# Side-chain swaps in a nanobody designed against SdhE

The target was the FAD assembly factor SdhE from Gammaproteobacteria.

Target sequence: MDKNQLRWRCRRGMRELDEAMLAYIDHHFDSATKPERELFVELLSLQDPTLFRLITGKDTDEHFQPLVDKITQTLQQKAAL

Starting nanobody, numbered sequentially along the chain: QVQLVESGGGLVQAGGSLRLSCAASGSISSKYDMGWYRQAPGKQRDFLAVIFTNGSIDYADSVKGRFTISRDNAKNTAYLQMNSLKVEDTAVYYCAALDPDKYEDFYWGQGTQVTVSS

In silico complex, binder last:
């Protein structure tokens, strides 16, 4: 799955999640390993409440946490602007 | 300044077909990638299909083989042909457009209701 396909597939109509997923794609996807890219696609399968709690730090998940940390770091950098 | 207007929704029996249209305002022509999503009550909005400006197409697995996206650039319009409809296809269907050079320029339509009865 290429980056342009993923940009369309990641949108779910919730602004905060859409922005988070797009930020990862634009900053990290090209340099990501194949396992990390597959993990990102798996992350997209989570329902909005579950994904939102992970992205906002209200929950943790050992399996996703390294990826979630990259996403939240990217969001913190954009918010500092 | 892109506006998208969906039409062609309605009530259809399971196994039936519908064709949705998405008319775009302005000079959207061949500049924008165009696609479709749907949203059932209480669920997140789900990607269905996209047709890129280069003509390539991507479908969600859930609709591949049943739905066909196409576009008519002269009419500034995208289409979604939906065949073999199931009750679980009941949703509001949204057209969307993206400028591939300015991915932040992503536009949603207002939605059209599709109801599939058993």
């Amino acid at each position: 799955m290429d980056k342009n396909q993923l940009r369309w597939r990641c949108r779910r109509g919730m602004r905060e999640l859409d922005e988070a997923m797009l930020a990862y794609i634009d900053h990290h996807f090209d340099s990501a390993t194949k396992p990390e890219r597959e993990l990102f696609v798996e992350l997209l399968s989570l329902q909005d409440p579950t994904l939102f709690r992970l992205i906002t730090g209200k929950d943790t998940d050992e399996h996703f946490q390294p990826l979630v940390d990259k996403i939240t770091q990217t969001l913190q950098q954009k918010a500092a602007l | 300044q892109v506006q998208l207007v969906e039409s062609g929704g309605g009530l259809v029996q399971a196994g039936g077909s519908l064709r949705l249209s998405c008319a775009a305002s302005g000079s959207i022509s061949s500049k924008y990638d165009m696609g479709w999503y749907r949203q059932a009550p209480g669920k997140q909005r789900d990607f269905l299909a996209v047709i890129f400006t280069n003509g390539s197409i991507d479908y969600a697995d859930s609709v591949k083989g049943r739905f066909t996206i196409s576009r008519d650039n002269a009419k500034n319009t995208a289409y979604l042909q939906m065949n073999s409809l199931k009750v679980e296809d009941t949703a509001v269907y949204y057209c969307a457009a993206l400028d591939p050079d300015k991915y932040e320029d992503f536009y949603w339509g207002q939605g059209t209701q599709v109801t599939v009865s058993s």

All structures and effects on binding described here came from computational prediction, not from laboratory measurement.

## F to L at position 52

One would expect the F to L variant to bind far more weakly than the starting design, which was the initial reference. In CDR2, F52 had rested against target N4, Q5 and W8, whereas the variant could not be placed reliably. Leucine may have covered this patch less well than a flat ring.

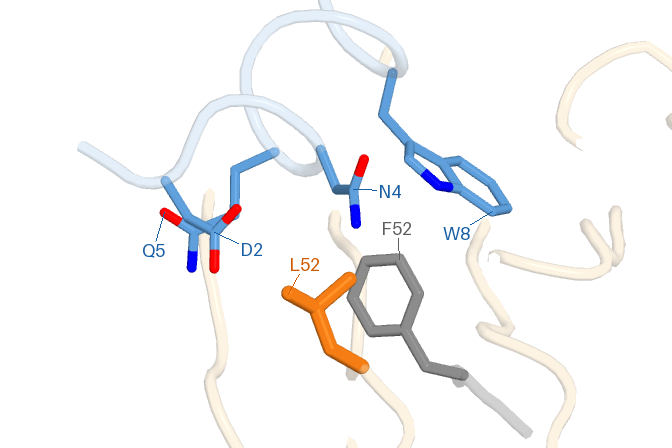
F to L at position 52 near target D2, N4, Q5 and W8, with the old side chain gray, the new one orange and target residues blue. Only one of the repeated predictions is pictured each time, with dashes for its possible hydrogen bonds; the text goes by what most predictions agree on, which may be fewer bonds.

## D to Q at position 58

The D to Q swap was predicted to leave the nanobody much less able to bind. D58 of CDR2 had touched target Q5 and formed a salt bridge with R9. Glutamine lacks the charge for that pairing, a plausible reason why no dependable complex emerged.

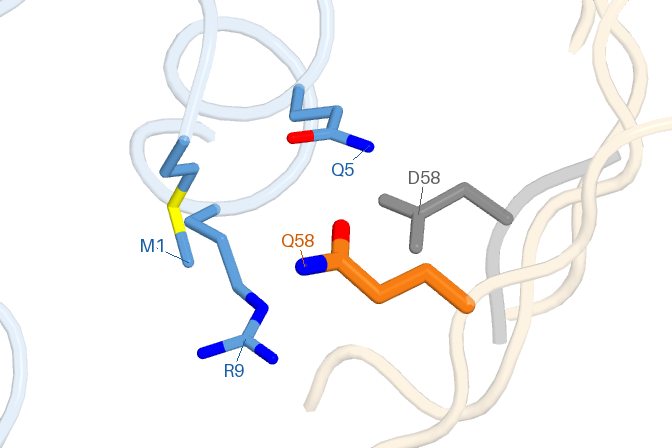
D to Q at position 58, with target M1, Q5 and R9.

## I to L at position 57, D to L at position 99, Y to F at position 103

The computed effect of these swaps was strongly unfavorable for binding. Positions 57 and 99 made no lasting target contact before or after. In CDR3, Y103 had lain against target R7 and D26, hydrogen bonding to D26 and, through its backbone, to R11. F103 kept only the packing on D26, and framework Q44 and R45 lost hydrogen bonds to the target backbone. The missing hydroxyl may have mattered, but its effect was not isolated.

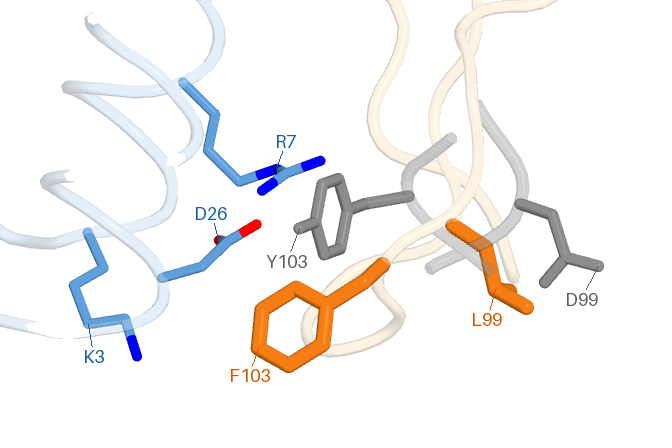
Y to F at position 103 and D to L at position 99, with target K3, R7 and D26.

## L to D at position 98

With L to D, predicted affinity stayed about where it was, and the swap was not kept. Both side chains leaned on target W8, suggesting that this CDR3 contact did not require a hydrophobic residue.

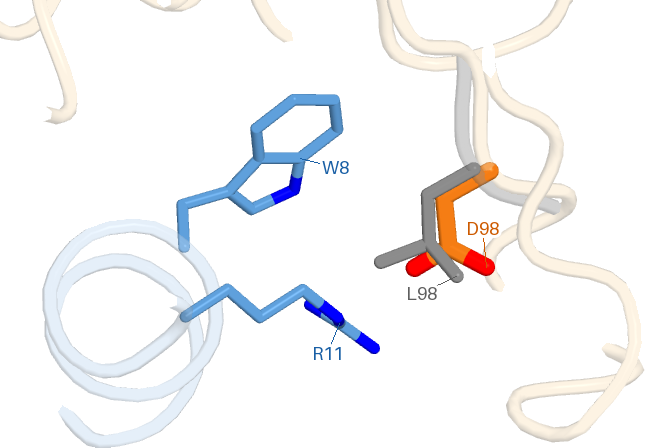
L to D at position 98, with target W8 and R11.

## F to K at position 106

The F to K variant was expected to bind much more weakly than the reference. F106 of CDR3 had sat against target W8 and R11, and with lysine the binding mode became uncertain. Losing the ring and bringing a positive charge near R11 could both have contributed.

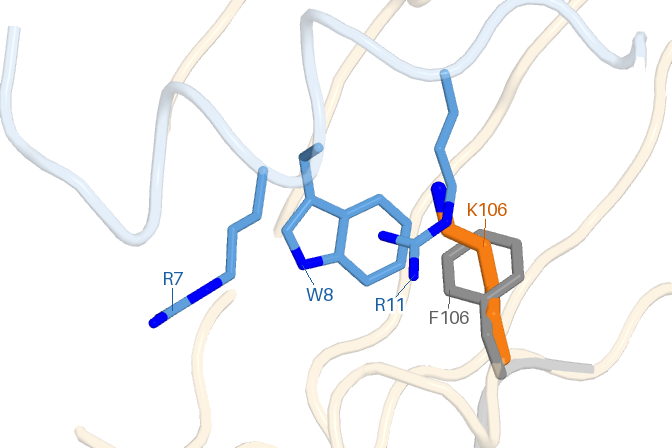
F to K at position 106, laid onto the reference pose, with target R7, W8 and R11.

## F to Y at position 106

In the model, F to Y left the nanobody far less able to bind, with no trustworthy placement on the target. Tyrosine retains the ring that had met target W8 and R11, so the site perhaps could not accommodate an added polar group.

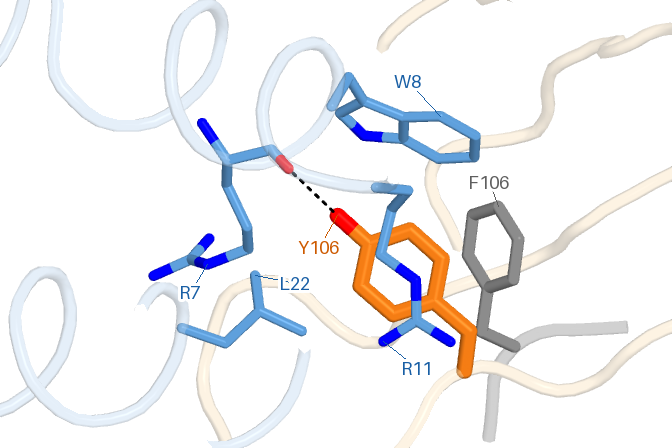
F to Y at position 106, with target R7, W8, R11 and L22.

## A to L at position 96, L to D at position 98, E to D at position 104

The predicted effect of these CDR3 swaps was favorable for binding, and the variant became the reference. L96 reached target R11 as well as W8, which alanine had already touched. D98 stayed against W8 and added salt bridges to target R7 and R11. Where E104 had made no stable contact, D104 met target E19 and hydrogen bonded through its backbone to R15. Binder D99 and K102 gained backbone hydrogen bonds to R7, while binder R45 let go of target R12.

Because L to D at position 98 had been neutral alone, its salt bridges probably depended on one or both accompanying swaps.

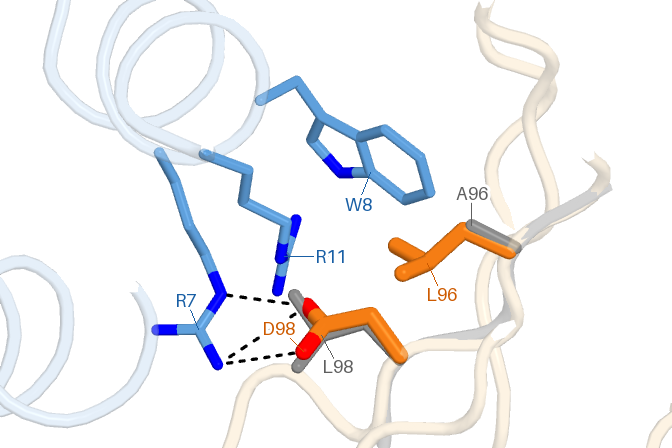
L to D at position 98 and A to L at position 96, with the old binder laid onto the new pose beside target R7, W8 and R11.

## D to M at position 33

With D to M, modelled affinity fell sharply. D33 of CDR1 had bordered target W8, and the variant had no well-defined bound position. The longer methionine may have crowded the space around the indole ring.

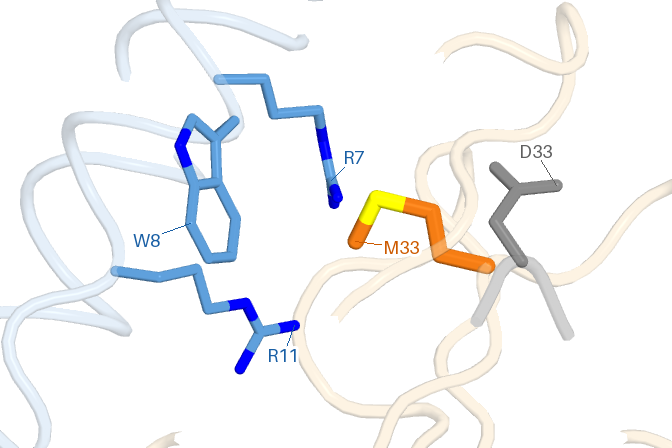
D to M at position 33, with target R7, W8 and R11.

## D to S at position 99

One would expect the D to S variant to bind about as tightly as the reference. Either residue hydrogen bonded to target R7 through its backbone, which likely made the side chain unimportant. D99 was retained.

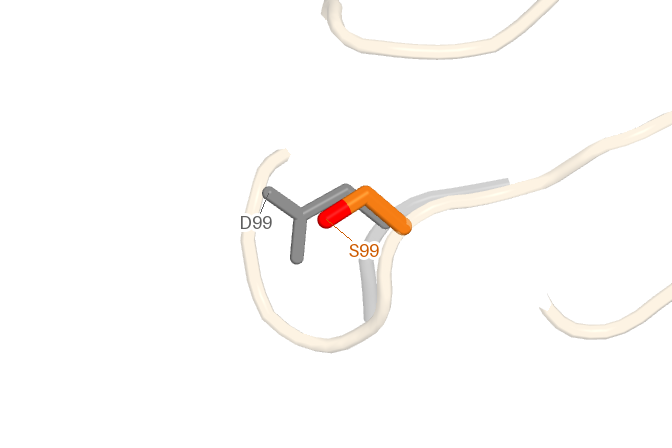
D to S at position 99, with no target residue close enough to be drawn.

## Y to E at position 103

The Y to E swap was predicted to leave the nanobody better able to bind, and it was carried forward. In the reference, Y103 lay along target E19, L22, A23, H27 and K78, with a backbone hydrogen bond to D26. E103 formed a salt bridge with K78 and a hydrogen bond to H27, which apparently outweighed its closeness to the negatively charged D26. Binder R45 also regained its backbone bond to target R12, although binder D98 lost its packing on W8 and R11.

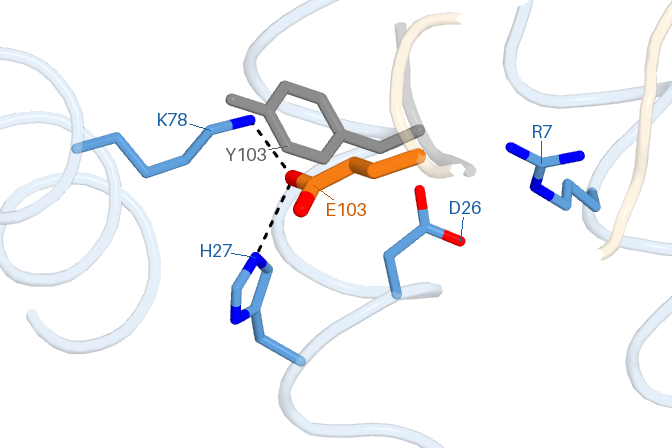
Y to E at position 103, with the old binder laid onto the new pose beside target R7, D26, H27 and K78.

## F to M at position 52, D to R at position 98, D to G at position 99

Together, these swaps were computed to be highly unfavorable for binding and gave no reliable complex. F52 had covered target N4, Q5 and W8, D98 had paired with target R7 and R11, and D99 had only grazed R7. Placing an arginine beside those arginines was a likely source of repulsion, though the lost ring or the flexible glycine could also have played a part.

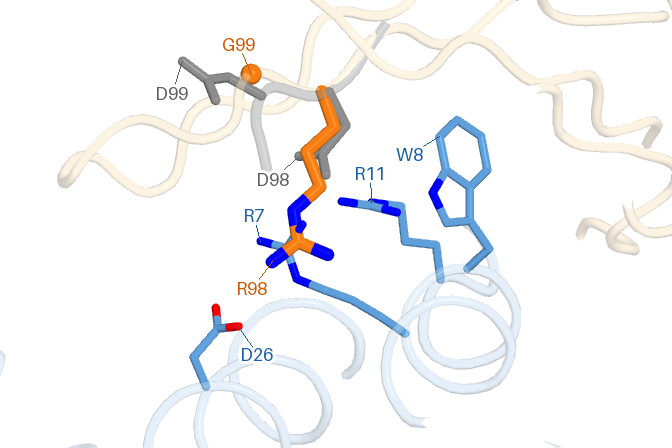
D to R at position 98 and D to G at position 99, laid onto the reference pose, with target R7, W8, R11 and D26.

## M to I at position 34, F to N at position 52, D to F at position 104

With these swaps, predicted affinity was essentially unchanged, and none was kept. Position 34 in CDR1 merely brushed target W8 either way. N52 gave up the ring's packing on target N4, Q5 and W8, keeping only a faint touch on W8. In contrast, where D104 had scarcely reached target K78, F104 spread over E19, L22, L75 and K78 and made a backbone hydrogen bond to R15. A gain at position 104 may have offset a loss at position 52.

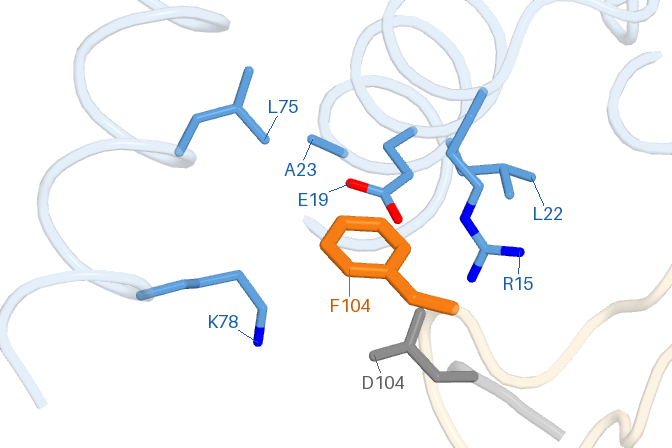
D to F at position 104, with target R15, E19, L22, A23, L75 and K78.

## F to W at position 52

The F to W variant was expected to bind more tightly, and it became the reference. W52 kept contact with target N4 and W8 but not Q5. Elsewhere, binder Q44 met target Q47, D98 returned to target W8, and the D104 backbone bonded to target R15, while binder R45 lost its bond to R12. The broader ring may have seated the nanobody better overall, since its own contacts did not explain the gain.

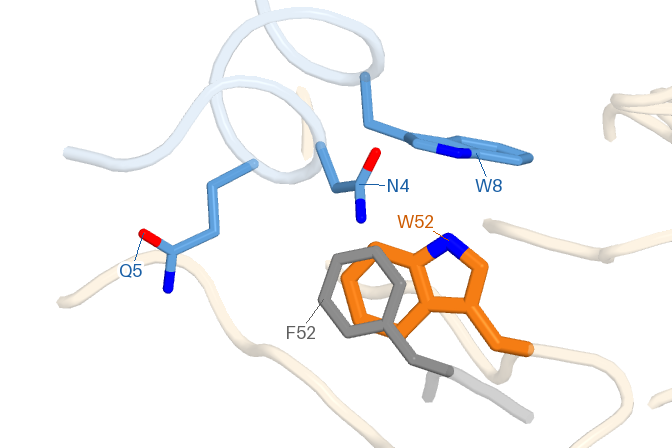
F to W at position 52, with target N4, Q5 and W8.

## F to Q at position 106

The modelled effect of F to Q was unfavorable for binding. In this reference, F106 lay against target R15, D18, E19 and L22, with a backbone hydrogen bond to R15. Q106 offered only a hydrogen bond to target R11, and binder D104 lost its bond to R15. As with lysine and tyrosine, a more polar side chain seemed a poor substitute for the phenyl ring.

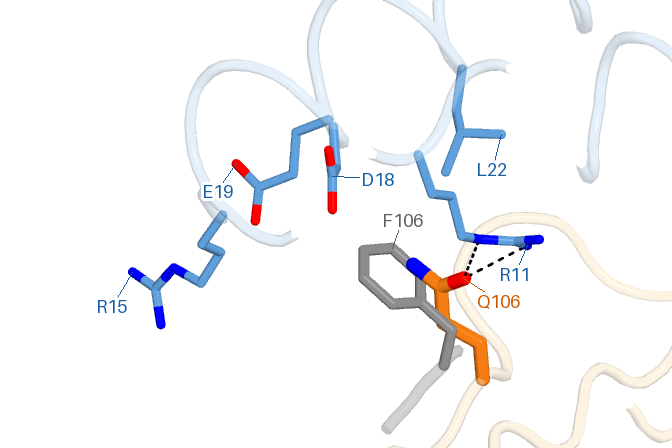
F to Q at position 106, with target R11, R15, D18, E19 and L22.

## L to S at position 96

With L to S, computed affinity dropped steeply. L96 had packed against target W8 and R11, whereas serine hardly reached W8. The salt bridges from binder D98 to target R7 and R11 disappeared, as did the hydrogen bond from E103 to target H27. This suggested that the bulk of leucine helped hold CDR3 in place for its polar contacts.

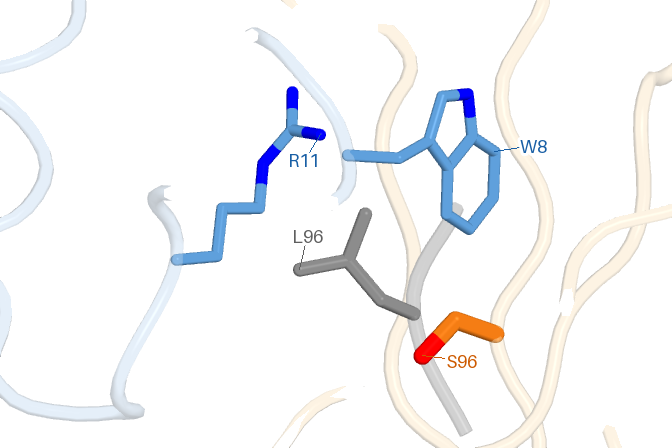
L to S at position 96, with target W8 and R11.

## D to N at position 33, V to H at position 50, L to R at position 96

One would expect this variant to bind far more weakly than the reference. D33, V50 and L96 had all lined target W8, with L96 also touching R11, and no convincing arrangement survived their replacement. Crowding around W8 or repulsion between binder R96 and target R11 was plausible, but the swaps could not be judged separately.

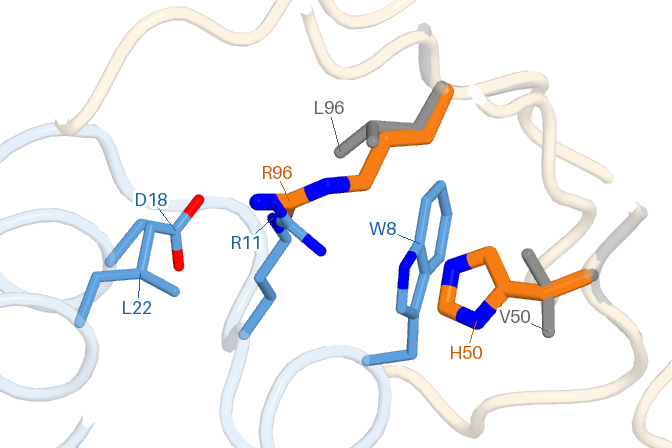
L to R at position 96 and V to H at position 50, laid onto the reference pose, with target W8, R11, D18 and L22.

## The swaps carried forward

The best design combined F to W at position 52, A to L at position 96, L to D at position 98, Y to E at position 103 and E to D at position 104. It was predicted to bind far better than the starting nanobody, with a confidently modelled interface.

Final sequence: QVQLVESGGGLVQAGGSLRLSCAASGSISSKYDMGWYRQAPGKQRDFLAVIWTNGSIDYADSVKGRFTISRDNAKNTAYLQMNSLKVEDTAVYYCLADDPDKEDDFYWGQGTQVTVSS

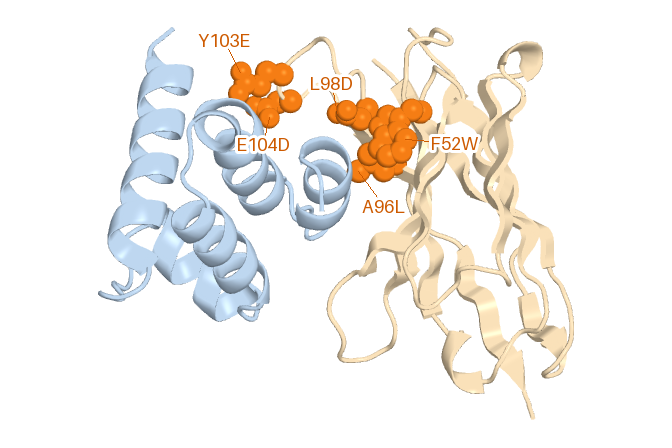
The final complex, with the target pale blue, the binder pale orange and side chains that differ from the start as orange spheres.

The predictions favored a binder that enclosed target W8, here with D33, Y37, F47, V50, W52, L96 and D98. A broad aromatic ring suited position 52, and a bulky aliphatic side chain suited position 96. Around this core, acidic residues at positions 58, 98 and 103 were favored opposite target R9, the R7 and R11 pair, and K78, respectively, although D98 formed its bridges only in designs carrying L96. Phenylalanine fared best of the residues tried at position 106, ending up against target R15, D18, E19 and L22. Framework Q44 and W108 added hydrogen bonds but were never varied, while position 99 tolerated serine.

The predictions argued against shrinking position 96, neutralizing position 58, making position 106 more polar, or placing methionine at position 33 or leucine at position 52. Every variant that put a positive charge near target R7 or R11 also fared badly, although charge was never the only property that changed.